# An antibody Fv against an Aha1-like domain

The target was the Activator of Hsp90 ATPase homologue 1/2-like C-terminal domain-containing protein from Alphaproteobacteria.

Target sequence: MSTAEVKAKVALNLDADPQAVFAAWVDPSMMERWLFKSPTNTLEAQTDPRAGGAFSIVEHESSEIITHDGRYAICEAPTRLSFTLAVPQHFAGLAQIDVTVTPRASGSHLDFQASGAGPPDAQQLWEKMIANLAQVLKAH

Starting Fv: VH: QVQLVQSGAEVKKPGSSVKVSCKAFGGSSGIYTFSWVRQAPGQGLEWMGRIIPSLGTANYAQKFQGRVTLIADKSTNTAYMELSSLRSEDTAVYYCAGRGKGEDGKDIYIWGQGTMVTVSS VL: DIQMTQSPSSLSASVGDRVTITCRASQGIFFSLAWYQQKPEKAPKSLIYAADILHSGVPSRFSGSGSGTDFTLTISSLQPEDFATYYCQQNLIFPKTFGGGTKVEIK

Computed backbone of the complex, before any changes:
């Protein structure tokens, strides 16, 4: 029985294969190009992409420092990723992120959900970031 | 144009410590990560650790855990690497490398000139 | 630790040649691979990150490819200034290990 409020859901087809889509979520050099990325910030990502592993993304935006920390619950390349996300500068508590990548004849289908804690505009924020993901995957 | 300038060469005795500095110049408040890499004479590159100055968070290669300390001083835009209990096999050129954001908004990835540390009895 | 194996350890080539250097990781690293160029008695220079993305100011004759465990650096038409030692580095997990290097020498 779910006890967490869904804050965002995004689904779309991507031209990249499942391995590339999955890598964009856990590879620090790829994450830094789209995940919490803005034109003016700098991101420093580090991951331990396994069940029970931790990750961090440190954002520098002008004089602000924003920390994104979490832990993977599921990390099954190339299809399933589940993790917690804390961003204490922006919201209290933990978000639960669930990502499923399904192979298609050409490319992949991405299913994304954020639940639990999160900012009130979570849907809009995740839509924008995942649109950026699609662009990064085309260039790569 | 951002530059990383390291402290000068050092000659040390076994069992002593060395502290190498790496100072950022030229709009350098935008260096957000410093990494340290060494190269023994005639050898390849060896990653030692990195520090995020804003958090003071450092990560070290296990080989150096307990002997290396990375320090950052945001007020002077300077990173330090201190290596203790020196041995002759610690003779190497020590490099800092910086990652950050330039005034033009582009990502910057720059290396210091290197610091030769010679450990001899 | 992830072991990074470069091959060949050295090669001889002429100006204008196409040069290919390989790097293999002991376990999958996705696209978390960087390439560096180092000339004698100088600091390394960053060439490529994320397996195939050129750093600003790097000539377009340099290119990278690969994912997972197998990666390649290619110089499409070798220039006199390209004779150097090249290193790969994995950037997925600590320690961020380097390959042993590939020395590119004039034939």
């Amino acid at each position: 029985m779910s006890t967490a409020e869904v804050k965002a859901k995004v689904a779309l087809n991507l031209d990249a294969d499942p391995q590339a889509v999955f890598a964009a979520w856990v590879d620090p050099s790829m994450m830094e190009r789209w995940l919490f990325k803005s034109p003016t910030n700098t991101l420093e990502a580090q991951t331990d992409p396994r069940a029970g592993g931790a990750f961090s993304i440190v954002e520098h935006e002008s004089s602000e420092i924003i920390t994104h920390d979490g832990r993977y619950a599921i990390c099954e390349a190339p299809t399933r990723l589940s993790f917690t996300l804390a961003v204490p500068q922006h919201f209290a508590g933990l978000a639960q992120i669930d990502v499923t990548v399904t192979p298609r004849a050409s490319g992949s289908h991405l299913d994304f959900q954020a639940s639990g804690a999160g900012p009130p505009d979570a849907q809009q924020l995740w839509e924008k970031m995942i649109a950026n993901l699609a662009q990064v995957l085309k260039a790569h | 144009q951002v530059q990383l300038v390291q402290s000068g060469a050092e000659v040390k005795k076994p069992g002593s410590s060395v502290k190498v500095s790496c100072k950022a110049f030229g709009g350098s408040s935008g260096i957000y990560t410093f990494s340290w890499v060494r190269q023994a004479p005639g050898q390849g590159l060896e990653w030692m650790g990195r520090i995020i100055p804003s958090l003071g968070t450092a990560n070290y290669a296990q080989k150096f855990q307990g002997r290396v300390t990375l320090i950052a001083d945001k007020s002077t835009n300077t990173a330090y690497m201190e290596l203790s209990s020196l041995r002759s096999e610690d003779t190497a050129v020590y490099y800092c490398a910086g990652r950050g954001k330039g005034e033009d908004g582009k990502d910057i990835y720059i290396w210091g000139q290197g610091t030769m540390v010679t450990v001899s009895s | 630790d992830i072991q990074m194996t470069q091959s060949p350890s050295s090669l001889s080539a002429s100006v204008g040649d196409r040069v290919t250097i390989t790097c293999r990781a002991s376990q999958g690293i996705f696209f978390s691979l960087a390439w560096y160029q180092q000339k004698p008695e100088k600091a390394p220079k960053s060439l490529i990150y994320a397996a195939d993305i050129l750093h600003s100011g790097v000539p377009s004759r340099f290119s990278g490819s690969g994912s997972g465990t197998d990666f390649t650096l290619t110089i499409s038409s070798l220039q006199p200034e390209d004779f150097a030692t090249y290193y790969c580095q994995q950037n997925l997990i600590f320690p961020k290990t380097f390959g042993g290097g590939t020395k590119v020498e004039i034939k």

Binder residues carry the prefix H: (heavy chain) or L: (light chain), and target residues carry none. Numbering is sequential along each chain.

The heavy chain lay across strands bearing E44, V58 and H60 and reached toward E32 and K37. The light chain covered the largely helical stretch from A20 to R33, along with Q46 and P49. All complexes were modeled, so every contact and outcome here is a prediction rather than a measurement. Each variant was built on the best design so far, called the template, and compared with it.

## The rims and the acidic pair

The first variant was H:S54L/L:I53Y. The serine had hydrogen-bonded to H60 and rested against H60 and I65, while the isoleucine lay on R33. It ranked far worse than the starting design and was dropped. H:L54 kept only the I65 contact, whereas L:Y53 packed against and hydrogen-bonded to both R33 and H140. Either larger side chain may have fitted poorly, but their effects could not be separated.

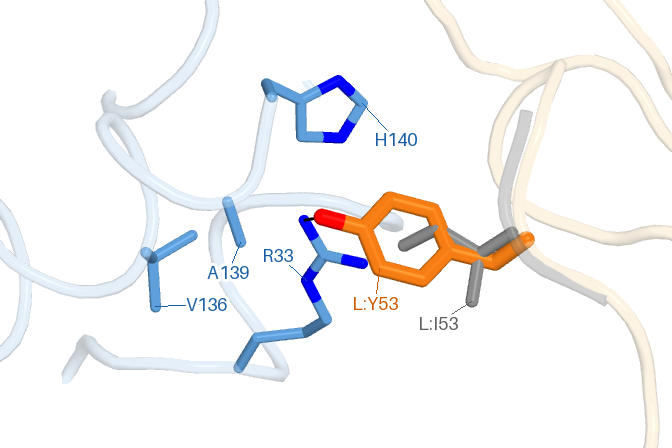
L:I53Y near R33, V136, A139 and H140, with the old side chain gray, the new one orange and target residues blue. Here and below, any dashes link polar atoms that lie close in one sampled model; the text counts only contacts that most of the models share.

H:R99K replaced an arginine that formed salt bridges with E32 and E44 and a hydrogen bond to the L43 backbone. The variant ranked better and became the template. Lysine made the same interactions, so the contacts did not explain the gain. Its compact ammonium group may have suited the space between the glutamates better than a broad guanidinium.

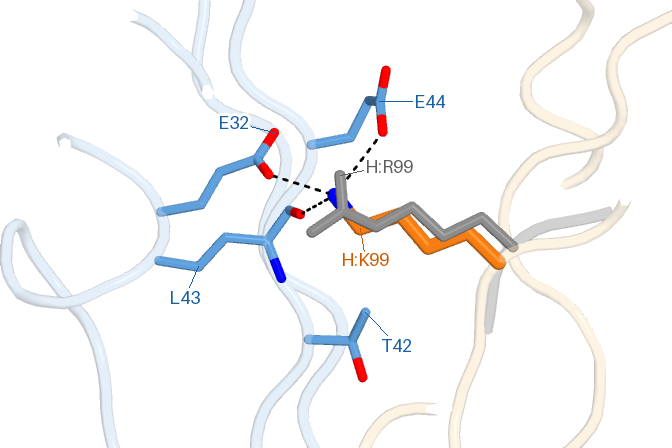
H:R99K with E32, T42, L43 and E44.

## The helical stretch and CDR-H3

In H:G105I/L:S32H, the glycine had only grazed P39, but the serine had hydrogen-bonded to D27 through both backbone and side chain. This pair ranked far worse and was discarded. The binder could not be placed reliably, leaving no new contacts to interpret. A histidine ring may have been too large for so close an approach to D27, though losing the flexible glycine could also have mattered.

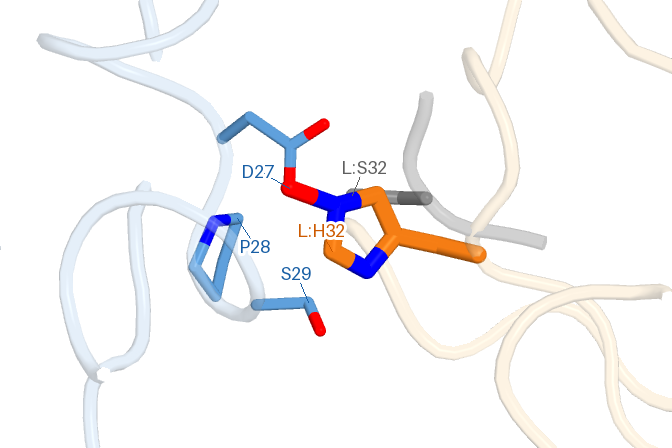
L:S32H with D27, P28 and S29.

L:F31M removed a ring that lay against A20 and A23, at a position whose backbone bonded to D27. The ranking hardly moved, and the template was kept. Methionine touched H140 in place of those partners, suggesting that this position tolerated more than one arrangement.

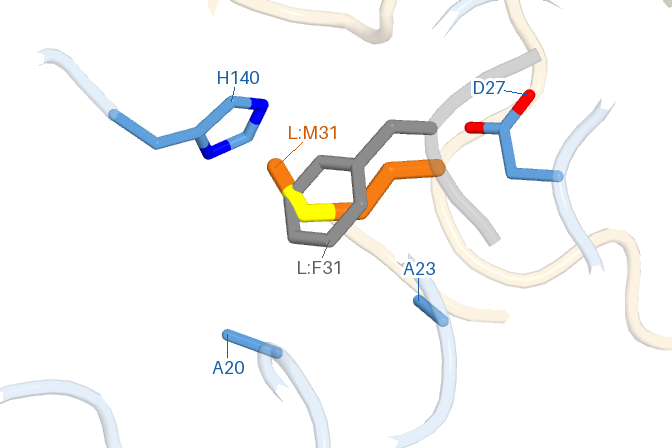
L:F31M with A20, A23, D27 and H140.

H:G100Q/L:L92V changed a glycine that skimmed T42 and a leucine that contacted P49 and bonded through its backbone to Q46. The result ranked far worse, so neither edit was retained. Valine preserved both contacts, while glutamine found no stable partner. Nearby, H:K101 moved its hydrogen bond from the backbone of N41 to that of T40 and drew away from K37, and H:D107 approached the like-charged E32. A rearranged CDR-H3 was a plausible cause, although the smaller valine could have contributed.

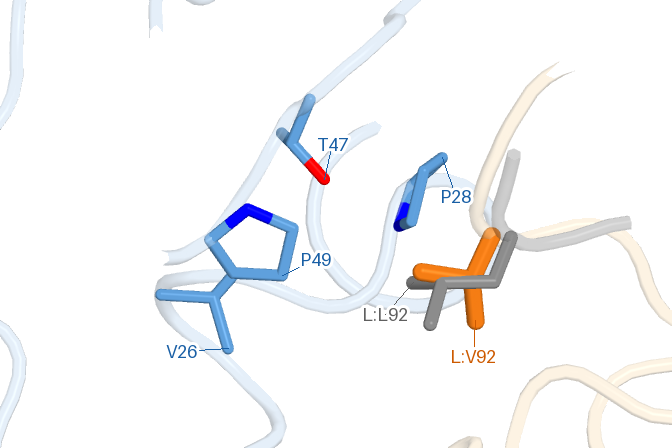
L:L92V with V26, P28, T47 and P49.

The framework edit L:Y49F took the hydroxyl from a tyrosine in only glancing contact with R33. It ranked about the same and was not adopted. Phenylalanine was equally peripheral, so the hydroxyl probably did little at the interface.

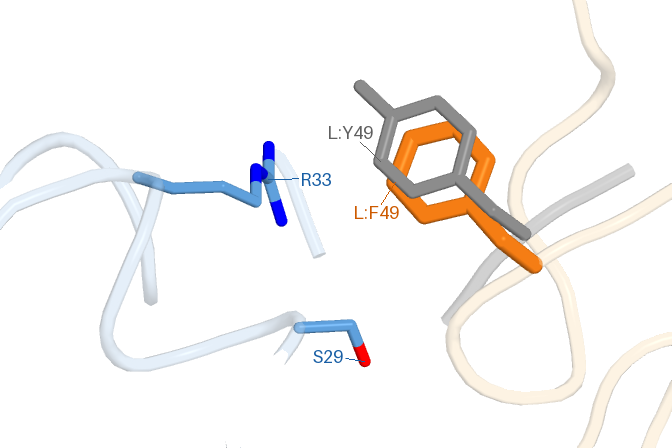
L:Y49F with S29 and R33.

## The strand face, the K37 loop and CDR-L1

H:I52Y/H:G105W put aromatic rings where isoleucine had rested on E44 and V58 and glycine had brushed P39. The variant ranked far worse, leaving the template unchanged. Tyrosine kept the old partners and added packing and a hydrogen bond at H60, while tryptophan spread over K37, S38 and P39. However, H:S54 lost its hold on H60, and H:D107 again neared E32. The added bulk may have displaced neighbors at a cost the new contacts could not repay.

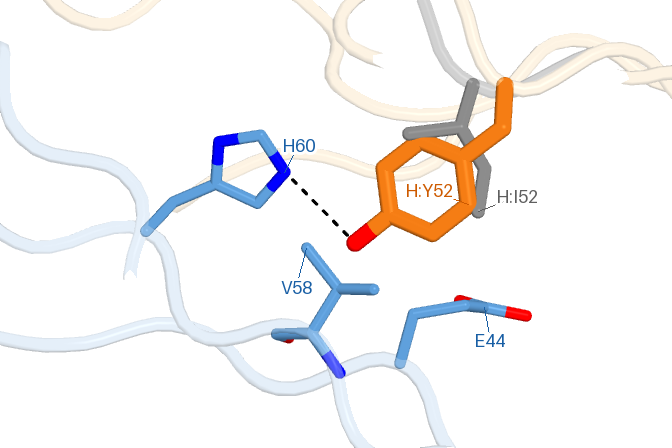
H:I52Y with E44, V58 and H60.

L:F31A/L:I53Q trimmed away the ring on A20 and A23 and replaced an isoleucine that, in this template, touched R33 and H140. It ranked roughly level and was set aside. Alanine retained only the backbone bond to D27, and glutamine lay along R33 and hydrogen-bonded to it. Either the lost packing mattered little or the new bond offset it.

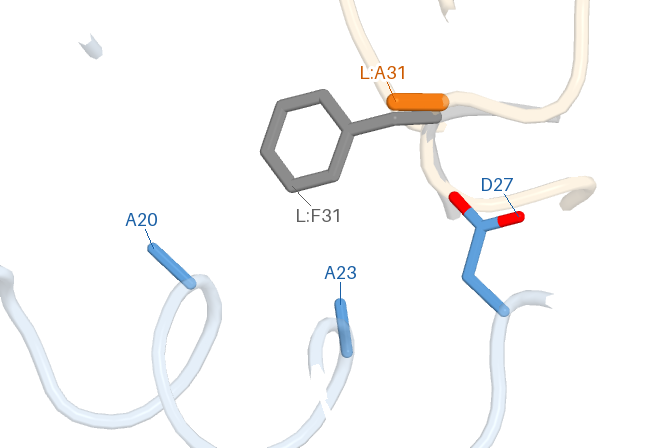
L:F31A with A20, A23 and D27.

H:D107E/L:S32N enlarged two polar residues, an aspartate salt-bridged to K37 and the serine bonded to D27. These chemically mild edits ranked far worse and were rejected. No dependable binding geometry emerged. Both variants that enlarged L:S32 ended this way, which hinted at little room beside D27, but each also altered CDR-H3.

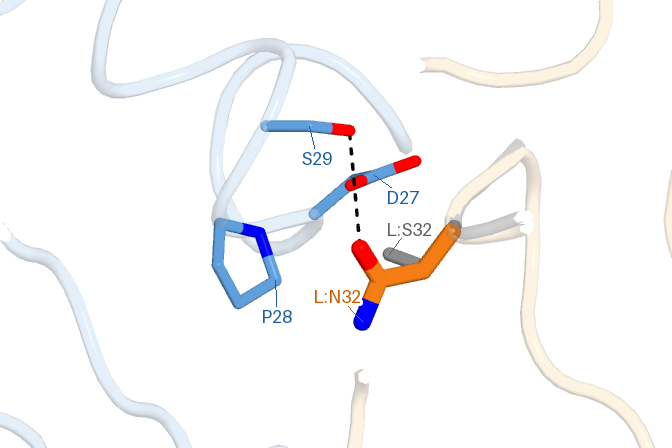
L:S32N with D27, P28 and S29.

## Around E44 and the proline patch

H:T33V/L:L92F replaced a threonine that touched and hydrogen-bonded to E44, together with the leucine at P49 and Q46. This variant ranked better, and both edits entered the template. Valine still contacted E44, without the hydrogen bond. Phenylalanine reached P28 as well as P49 and kept the backbone bond to Q46.

Neighbors adjusted too. L:F31 gained M30, L:S32 exchanged its backbone bond to D27 for a bond to S29, L:F30 lost F22, and H:I52 lost E44. Aromatic rings pack well against prolines, which offered a likely reason for the gain, but neither edit was tested alone.

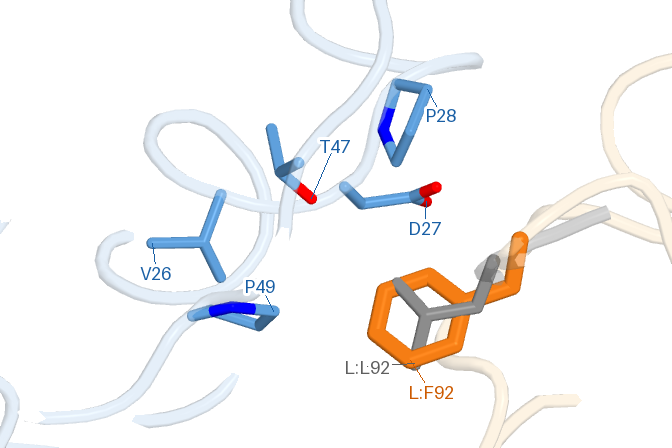
L:L92F with V26, D27, P28, T47 and P49.

H:K99R restored arginine where lysine had engaged E32, E44 and the L43 backbone. The reversal ranked far worse, and lysine stayed. Arginine reproduced those contacts, but H:R50 lost its own salt bridge to E44. In this template, the larger head group may have kept a second cation from sharing that glutamate. Lysine had now been preferred in two backgrounds.

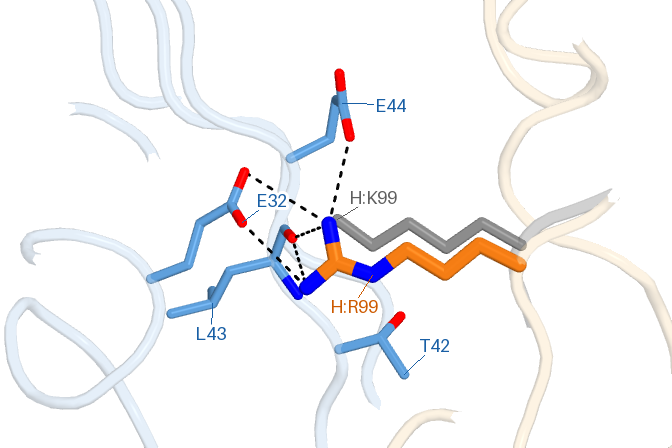
H:K99R with E32, T42, L43 and E44.

## The surfaces at H60, A23 and Q46

H:S54A removed the hydroxyl from the serine that bonded to H60 and lay against H60 and I65. The ranking was essentially unchanged, and the template kept serine. Alanine touched only I65, so the H60 bond appeared dispensable. Its loss alone was therefore unlikely to explain the earlier result for H:S54L/L:I53Y.

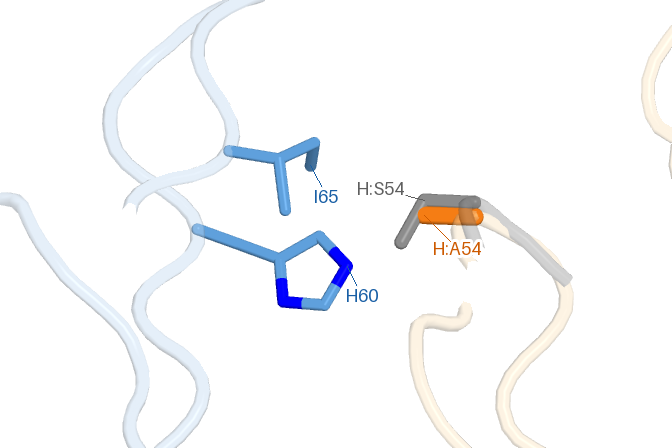
H:S54A with H60 and I65.

L:F30Y/L:F31Y added hydroxyls to adjacent rings. The first had covered A23, V26 and D27, while the second touched A23 and M30 and bonded through its backbone to D27. Ranking better, the variant became the template. The tyrosines kept these contacts without new hydrogen bonds to the target, and on the other chain H:D107 gained a salt bridge to K37. Local contacts did not explain the improvement, which may have reflected a subtle shift of the whole Fv.

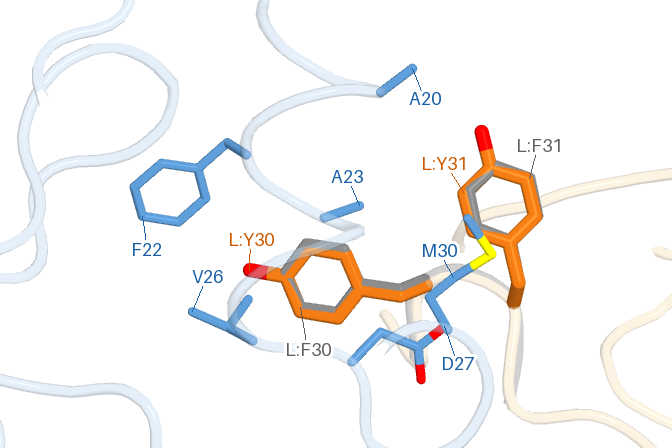
L:F30Y/L:F31Y with A20, F22, A23, V26, D27 and M30.

H:R50T/L:F94R replaced the arginine paired with E44 and a phenylalanine resting on Q46. It ranked worse and was not carried forward. Threonine made no lasting target contact, while the new arginine still lay on Q46. The missing salt bridge was the likelier cause, though it was not isolated.

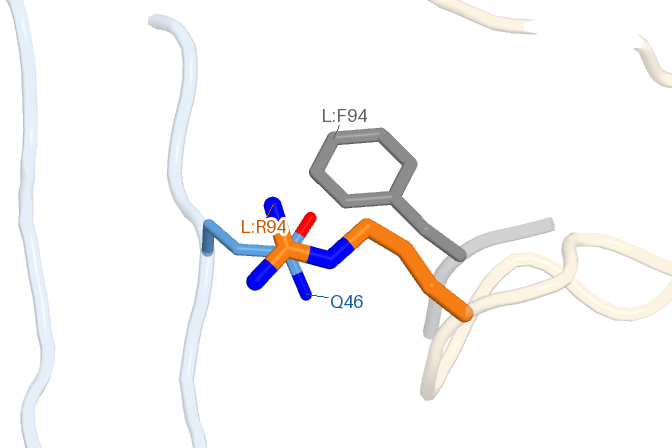
L:F94R with Q46.

## The whole interface

The best design combined H:T33V/H:R99K/L:F30Y/L:F31Y/L:L92F. It ranked far better than the start, and its interface was predicted with confidence.

Final sequence: VH: QVQLVQSGAEVKKPGSSVKVSCKAFGGSSGIYVFSWVRQAPGQGLEWMGRIIPSLGTANYAQKFQGRVTLIADKSTNTAYMELSSLRSEDTAVYYCAGKGKGEDGKDIYIWGQGTMVTVSS VL: DIQMTQSPSSLSASVGDRVTITCRASQGIYYSLAWYQQKPEKAPKSLIYAADILHSGVPSRFSGSGSGTDFTLTISSLQPEDFATYYCQQNFIFPKTFGGGTKVEIK

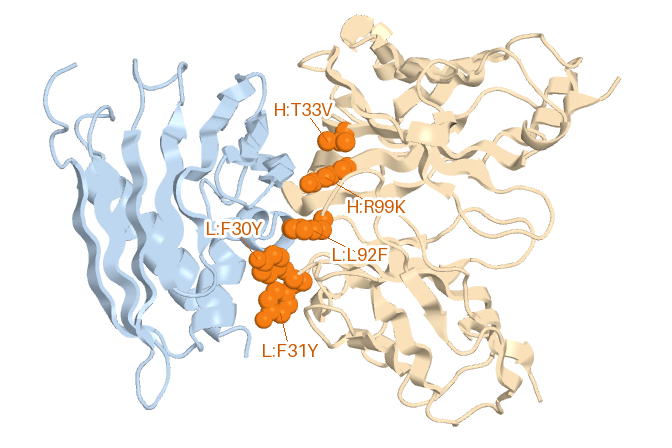
The final complex, with the target pale blue, the binder pale orange and side chains that differ from the start as orange spheres.

The predictions favored positive charge at the target's acidic pair. The clearest preference was for lysine over arginine at H:99, bridging E32 and E44, with H:R50 also paired to E44. On the light chain, they favored an aromatic ring at L:92 against P28 and P49, introduced together with valine at H:33, and tyrosines at L:30 and L:31 over the A23 helix. The small, hydrogen-bonding L:S32 beside D27 and S29 appeared worth preserving. Aliphatic H:I52 and H:L55 on V58, and acidic H:D107 opposite K37, also supported the modeled interface.

Some changes at L:31, L:49, L:53 and H:54 were tolerated. The predictions disfavored paired edits that enlarged L:S32, replaced the CDR-H3 glycines H:G100 or H:G105, or added bulk in CDR-H2 near H60, even when the larger residues made new contacts.